Mutating a minibinder against an Enterobacteriaceae cytoplasmic protein

An arginine, long and positively charged, stands out among the alanine, phenylalanine, methionine and leucine of a largely helical patch on the target, a cytoplasmic protein from Enterobacteriaceae. The binder is a miniprotein of 73 residues.

Target sequence: MINFEDSGLFLLELCDVFPIKRYFDISNNILAQYEGDIVYNFFHGNSWFDLAHHLDFKSDGESLEKGCLYLQCDEFKYCFPLYIYASLINHEGWAFEYSFFLHYLTPGVMEENVFSDFIEQFNEQQRVLIYEFVLYKVKNVQDPMAIDAFARFWMLYS

Starting binder sequence: KKFVVFDFDFDGDSSSEEDFEKLIEAFLKKNGGNFSGFSDDQEEVLMIVLETYLPNSGDETRDLIESFIEKLR

Structure prediction before any mutation:
Amino acid sequence: MINFEDSGLFLLELCDVFPIKRYFDISNNILAQYEGDIVYNFFHGNSWFDLAHHLDFKSDGESLEKGCLYLQCDEFKYCFPLYIYASLINHEGWAFEYSFFLHYLTPGVMEENVFSDFIEQFNEQQRVLIYEFVLYKVKNVQDPMAIDAFARFWMLYS
Amino acid sequence: KKFVVFDFDFDGDSSSEEDFEKLIEAFLKKNGGNFSGFSDDQEEVLMIVLETYLPNSGDETRDLIESFIEKLR
């Protein structure tokens, strides 16, 4: 069981499971979106680990939220450990609230093919960590979006 | 490509509840109703989810969920 109560230790465990690219480059088509330049500048050229390490929800929360909508599937898959980490340390749920990223874990909310393609990009070790994260959010936070994700898919994950 | 923008309405109507009923039935069929190998944390999470959906369930689904809960505890 991963220790979700120690954010420093948990961040290290995320690094063991999710690779870090030194420079993460995203598509510039995001620049056409509303305030896309702010979101582009937040993600482009930064590893998910560096973003997690320097995260400040007051300045970064909107970029995290828009990242769920603006990033391409493979780009978002790379950043997913950042979202897991942010969710665990964002105790008040402001700005990054309601965790729209959890909808990527939830078939029926995401189109079925998009959901399947997203989940299949992770290896088994990564999916096990995501499963344990969903369990933690249901048990300790009773997060409605985590409950929905569990009910629609992760309950049958083994 | 661009992601679909969802309307994130979590409506409380019976349509969502009927989808959950089908999932519970699939879960019972998957393991033949056998819960061996579940950890205490997995059972606790399942209880939370079942109890979350129980109040809005129809009579037949309520009986199914309550029977399932009794098998867990």
């Amino acid at each position: 069981m991963i220790n979700f109560e120690d954010s420093g230790l948990f961040l290290l465990e995320l690094c063991d499971v999710f690779p870090i690219k030194r420079y993460f480059d995203i598509s510039n088509n995001i620049l056409a979106q509303y305030e896309g330049d702010i979101v582009y500048n937040f993600f482009h050229g930064n590893s998910w680990f560096d973003l997690a390490h320097h995260l400040d929800f007051k300045s970064d929360g909107e970029s995290l939220e828009k990242g769920c909508l603006y990033l391409q599937c493979d780009e978002f898959k790379y950043c997913f450990p950042l979202y897991i980490y942010a969710s665990l340390i964002n105790h008040e749920g402001w700005a990054f609230e309601y965790s729209f990223f959890l909808h990527y874990l939830t078939p029926g909310v995401m189109e079925e093919n998009v959901f399947s393609d997203f989940i299949e990009q992770f290896n088994e070790q990564q999916r096990v960590l995501i499963y344990e994260f969903v369990l933690y959010k249901v048990k300790n936070v009773q997060d409605p979006m985590a409950i929905d994700a569990f009910a629609r898919f992760w309950m049958l994950y083994s | 490509k661009k992601f679909v923008v969802f309307d994130f309405d979590f409506d409380g109507d019976s349509s969502s509840e009927e989808d959950f009923e089908k999932l519970i039935e699939a879960f019972l069929k998957k393991n033949g109703g056998n819960f061996s190998g579940f950890s205490d944390d997995q059972e606790e999470v399942l209880m939370i989810v079942l109890e979350t959906y129980l109040p809005n369930s129809g009579d037949e689904t309520r009986d199914l969920i309550e029977s399932f809960i009794e098998k867990l505890r």

Every structure and effect described here comes from computer prediction, and none is measured. Each mutant is built on the running best and compared with it. At first that is the starting design, which cannot be placed reliably on the target.

Mutant 1. With L23F and I24T in helix 1, predicted binding is about the same. Neither version settles into a trustworthy pose, so there are no contacts to interpret, and the starting design stays.

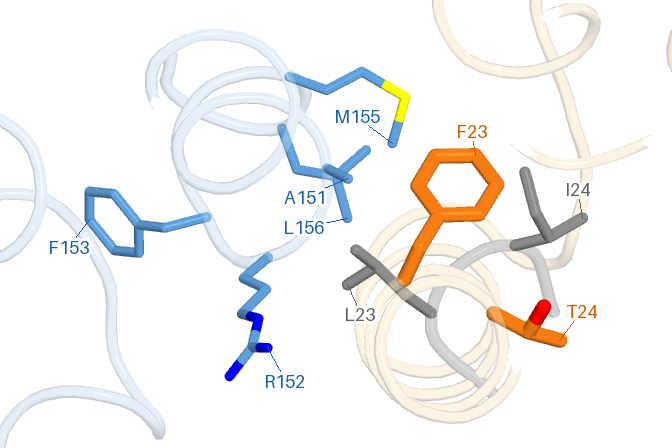
L23F and I24T near target Ala151, Arg152, Met155 and Leu156, with old side chains gray, new ones orange and target residues blue. Throughout, dashed lines are the polar contacts of just the one model drawn; only those that persist from model to model count as bonds in the text.

Mutant 2. F8Y in the N-terminal loop and Y53F in helix 2 also leave expected binding essentially unchanged. One ring gains a hydroxyl and another loses one, but the placement remains uncertain. Neither mutation is kept.

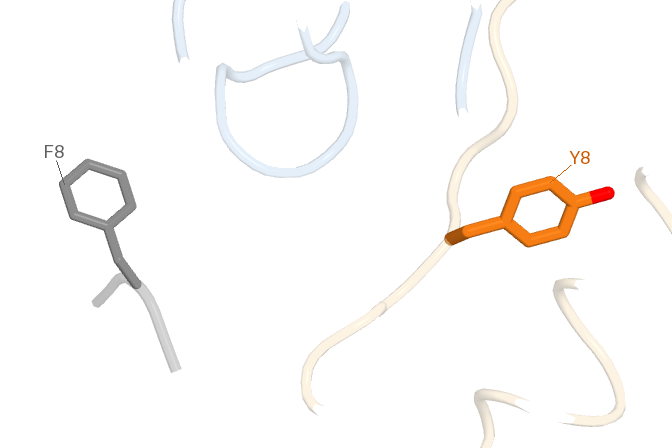
F8Y, with the old binder laid onto the new pose and no target residue near enough to draw.

Mutant 3. V4F in the loop and L23N in helix 1 give what is expected to be a much stronger binder. A definite pose emerges, with Phe4 against target Cys68, Leu69, Phe100 and Tyr104. Asn23 touches target Met155 and Leu156 and hydrogen-bonds to the backbone of Ala151 and Arg152, which a leucine side chain cannot do. Either mutation could be responsible, and both enter the running best.

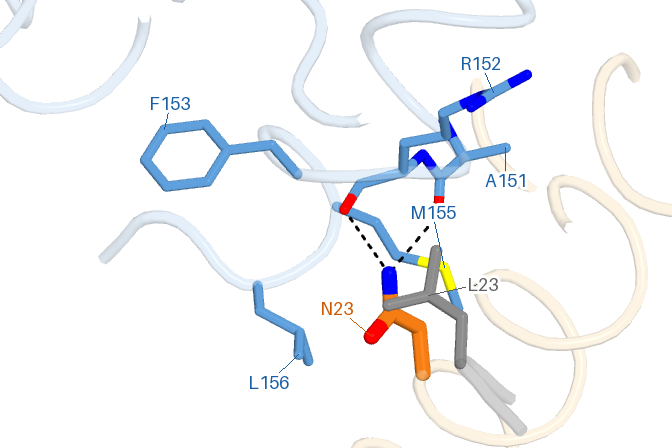
L23N beside target Ala151, Arg152, Phe153, Met155 and Leu156.

Mutant 4. Adding K2R and F3I at the N-terminus is expected to make a stronger binder. Position 2 only grazes the target either way. Phe3 lies against target Cys73, Tyr104, Met110, Val114 and Phe118, whereas Ile3 keeps Tyr104 and bonds backbone to backbone with target Glu111. Binder Val5 pairs similarly with target Val109, so backbone pairing may outweigh the lost packing. Both mutations are carried forward.

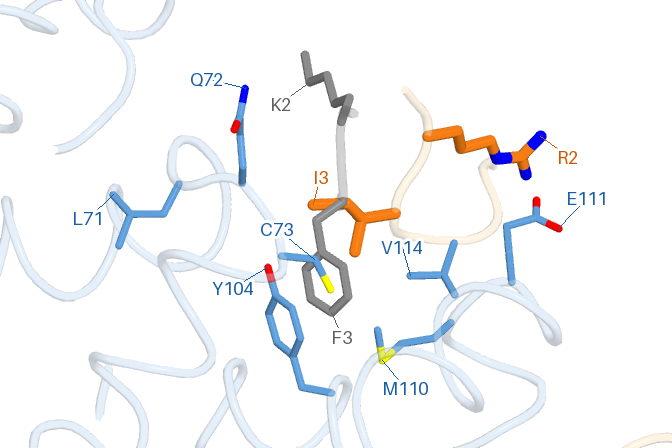
F3I and K2R with target Cys73, Tyr104, Met110, Glu111 and Val114.

Mutant 5. The combination of D19N in helix 1 with E44Q and V45I in helix 2 is expected to be a much weaker binder. Neutral amides remove the salt bridges from Asp19 to target Arg152 and from Glu44 to target Lys139. Ile45 keeps the valine's partners, but the pose shifts. Lost charge pairing is a plausible cause, though the mutations are not separated. All are dropped.

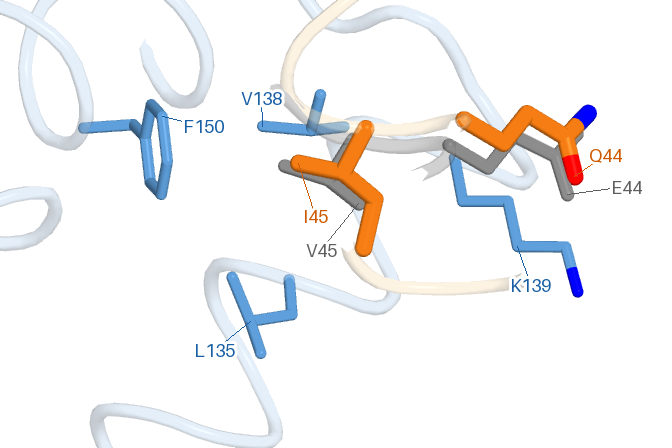
V45I and E44Q with target Leu135, Val138, Lys139 and Phe150.

Mutant 6. D13W in the loop and N23W in helix 1 yield a far weaker predicted binder, which is discarded. Asp13 only brushes target Arg152, while Asn23 hydrogen-bonds to the target backbone. With the tryptophans no reliable pose remains, perhaps because a bulky ring cannot reproduce the small amide's bonds.

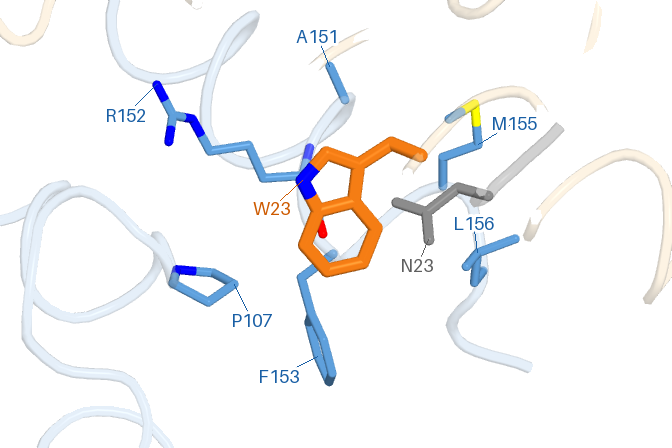
N23W among target Pro107, Ala151, Arg152, Met155 and Leu156.

Mutant 7. D19I in helix 1 and V45A in helix 2 are expected to produce a much weaker binder. Ile19 still touches target Arg152 but cannot pair with its charge. Val45 contacts target Leu135, Val138, Lys139 and Phe150, of which alanine reaches only Val138. As in mutant 5, the pose moves and the Asp19 salt bridge is gone, suggesting that this acid matters. The running best stands.

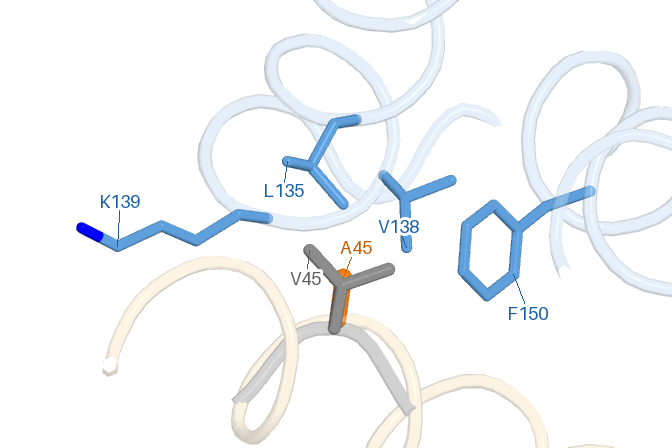
V45A facing target Leu135, Val138, Lys139 and Phe150.

Mutant 8. With F20M and A26V in helix 1, a weaker binder is expected. Phe20 rests on target Ala151 and Met155, while Met20 trades Met155 for Arg152 in a shifted pose. Position 26 touches target Leu156 either way. The flat ring may suit this surface better than a flexible chain, and neither mutation is retained.

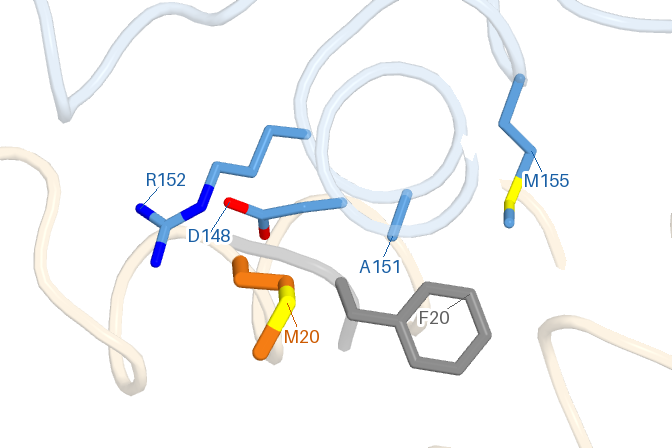
F20M with target Asp148, Ala151, Arg152 and Met155.

Mutant 9. The design carrying G12A in the loop and Q42L in helix 2 is expected to be a stronger binder. Position 12 makes no lasting contact in either form. Gln42 hydrogen-bonds to target Tyr131, whereas Leu42 leans on target Phe150. Covering that ring may be worth more than a polar bond that competes with water, although Ala12 could also stiffen the loop. This becomes the running best.

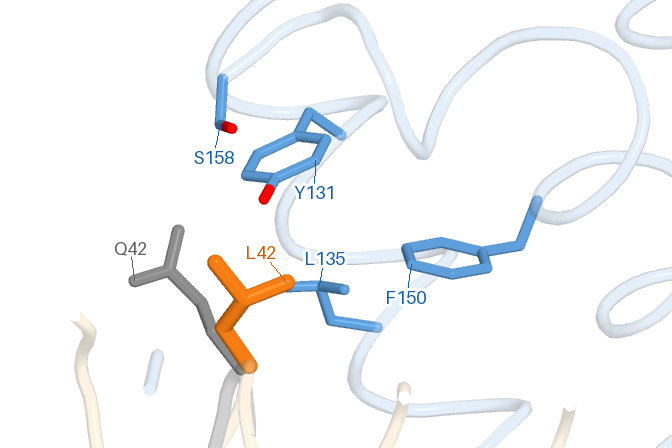
Q42L near target Tyr131, Leu135, Phe150 and Ser158.

Mutant 10. F8Y in the loop, now with I48E in helix 2, gives a much weaker predicted binder. Tyr8 keeps target His103 and Val109 but loses Phe100, Tyr104 and Met110. Glu48 stays on target Val138 and exchanges Lys139 for Gln142, forming no salt bridge. Both mutations put polar groups into largely nonpolar contacts, which may explain the loss, and both are rejected.

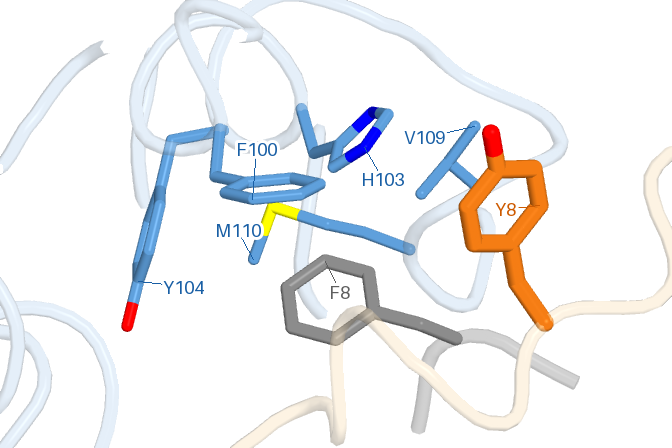
F8Y with target Phe100, His103, Tyr104, Val109 and Met110.

Mutant 11. Pairing I3V in the loop with F20M in helix 1 is expected to make a weaker binder. Position 3 now only skims the target with either side chain. Met20 again lets go of target Met155, and the shifted pose lacks binder Asp19's salt bridge. The repeat strengthens the case for Phe20, and the running best is unchanged.

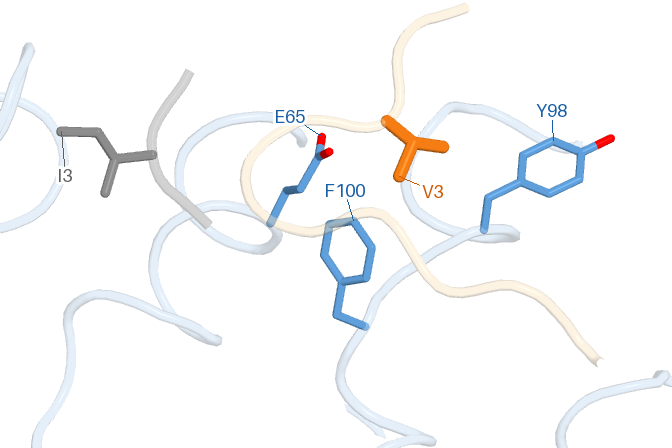
I3V, with the old binder laid onto the new pose, near target Glu65, Tyr98 and Phe100.

Mutant 12. F6K in the loop and L64V in helix 3 make no clear difference to predicted binding. Unlike Phe6, Lys6 engages the target, touching Leu69 and hydrogen-bonding to Tyr104 and the Leu71 backbone. Binder position 64 stays out of contact. The added contacts bring no evident gain, and neither mutation is adopted.

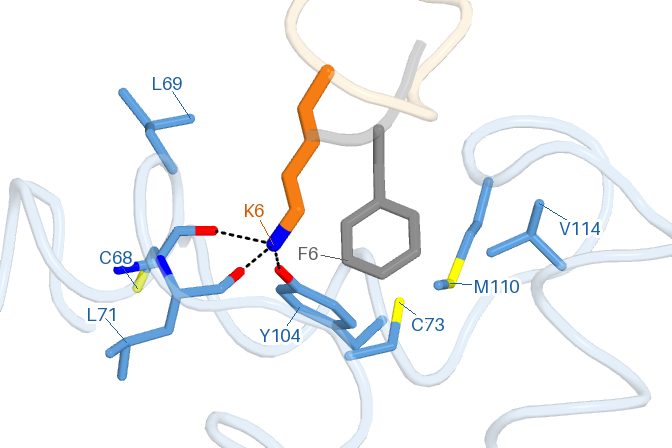
F6K beside target Cys68, Leu69, Leu71 and Tyr104.

Mutant 13. With F6R and D7E in the loop and E44K in helix 2, the binder is expected to be about equally strong. Arg6 gains hydrogen bonds to target Cys68, Leu71 and Tyr104, and Glu7 pairs its backbone with target Glu111. Lys44 loses the salt bridge to target Lys139, so that bridge seems dispensable, unless the loop compensates. None is carried forward.

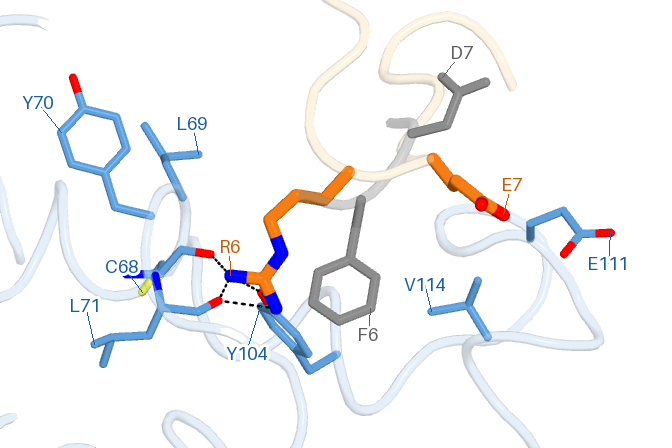
F6R and D7E with target Cys68, Leu71, Tyr104, Glu111 and Val114.

Mutant 14. The loop mutations A12P and S15N lead to a weaker predicted binder and are set aside. Pro12 gains a backbone hydrogen bond to target Arg152, which position 15 still only grazes. However, binder Asp19 no longer packs against that arginine, and binder Phe68 leaves target Met155. A rigid proline may reshape the loop at the expense of other contacts.

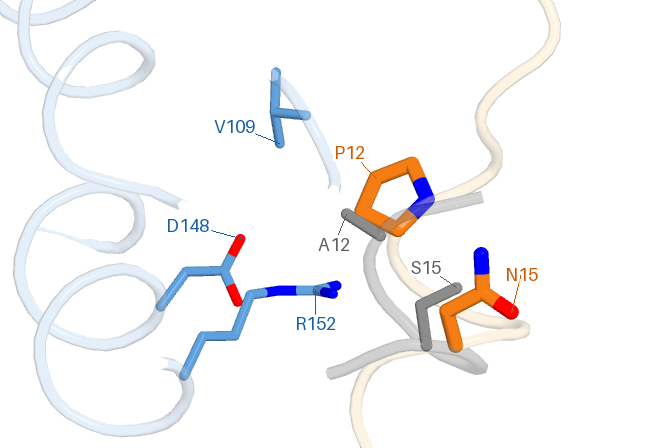
A12P and S15N near target Val109, Asp148 and Arg152.

Mutant 15. From F10Y in the loop and F27E in helix 1, a much weaker binder is expected. Tyr10 keeps target Val109 and adds Gly108. Glu27 meets target Met155 and Leu156, as Phe27 does, so the likely cost is chemical: a carboxylate now lies against greasy side chains. Neither mutation is kept.

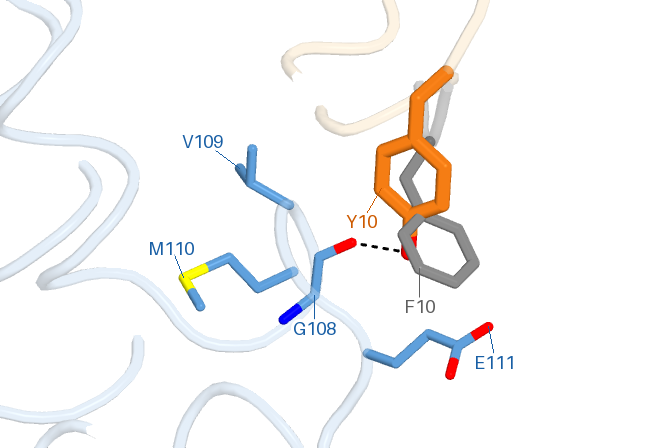
F10Y alongside target Gly108, Val109, Met110 and Glu111.

Mutant 16. S15Q in the loop and I48W in helix 2 are expected to give a weaker binder. Position 15 remains marginal. Ile48 sits on target Val138 and Lys139, but Trp48 rests on target Gln142 instead and the pose shifts, suggesting that the ring is too large. The running best holds.

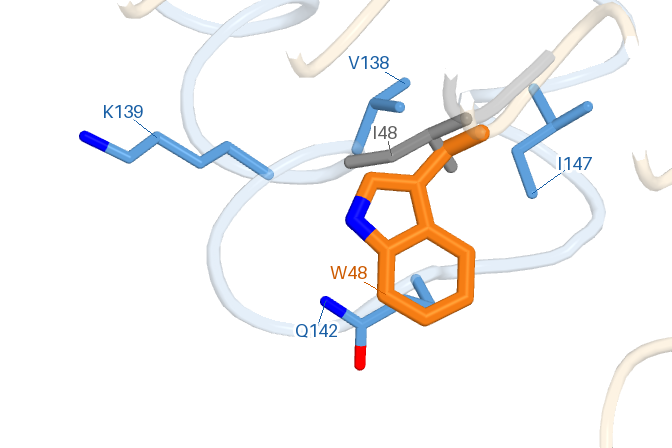
I48W with target Val138, Lys139, Gln142 and Ile147.

Mutant 17. The design with K1G at the N-terminus, E25R in helix 1 and V49T in helix 2 is expected to be a stronger binder. Positions 1 and 25 have no persistent target contact before or after. Val49 touches target Ile147 and Phe150, while the similarly sized Thr49 touches target Phe150 and Ala151 in an adjusted pose. These contacts do not clearly explain the gain. All three mutations join the running best.

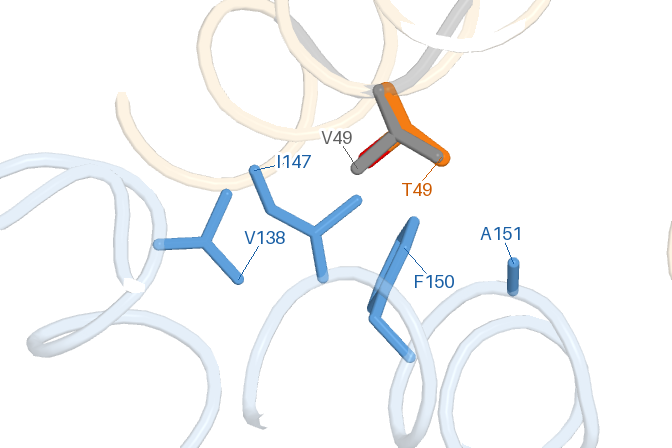
V49T among target Val138, Ile147, Phe150 and Ala151.

Mutant 18. E43R and V45A in helix 2 leave predicted binding about level and are not taken up. Position 43 stays off the target, and Ala45 keeps target Val138 and Phe150 while losing Leu135 and Lys139. Tolerance of alanine here points toward D19I as the main problem in mutant 7, although the backgrounds differ.

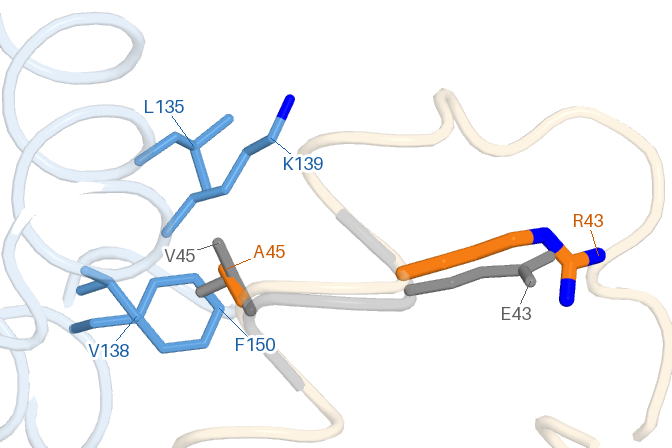
V45A and E43R with target Leu135, Val138, Lys139 and Phe150.

Mutant 19. With S14L in the loop and S16D in helix 1, a weaker binder is expected. Hydrogen bonds from the Ser14 backbone to target Arg152 and from Ser16 to target Asp148 disappear. Asp16 forms a salt bridge with the arginine while binder Asp19 loses its own, so the acids may compete for it. Both mutations are dropped.

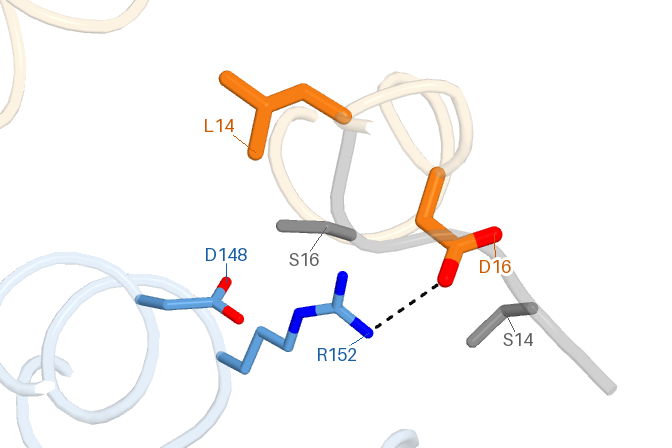
S16D and S14L beside target Asp148 and Arg152.

The overall best is mutant 17, carrying K1G, K2R, F3I, V4F, G12A, L23N, E25R, Q42L and V49T. It has a confidently modelled interface and is expected to be a much stronger binder than the start.

Final binder sequence: GRIFVFDFDFDADSSSEEDFEKNIRAFLKKNGGNFSGFSDDLEEVLMITLETYLPNSGDETRDLIESFIEKLR

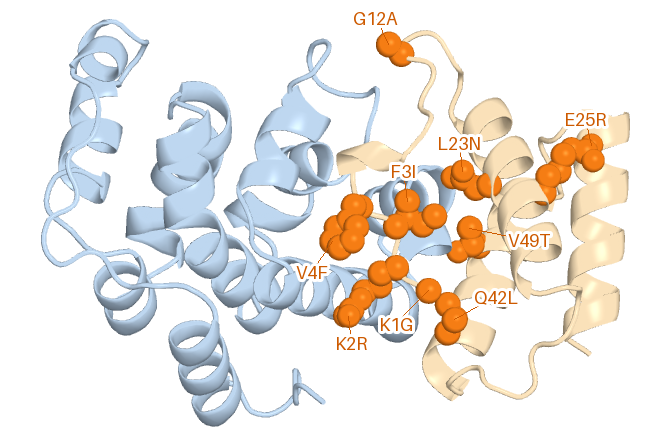
The final complex, with the target pale blue, the binder pale orange and side chains that differ from the start as orange spheres.

Around target Arg152, the predictions favor precisely placed polar groups on the binder: Asp19 for the salt bridge, the small amide of Asn23 for the target backbone, and serines at 14 and 16. Over target Met155 and its neighbours, they favor the binder's aromatic Phe20 and Phe27. Along target Val138 and Phe150, they favor modest, uncharged side chains on helix 2, namely Leu42, Val45, Ile48 and Thr49. Binder Asp41 and Glu44 pair with target Lys139, though Glu44 appears replaceable. The binder's first few residues make contacts along the way but are not among the final steady ones.

Because the mutations come in groups, these assignments remain inferences. On that footing, the predictions argue against neutralizing position 19, adding a rival acid at 16, replacing the ring at 20 with methionine, putting tryptophan at 23 or 48, and placing glutamate on the nonpolar contacts of 27 or 48.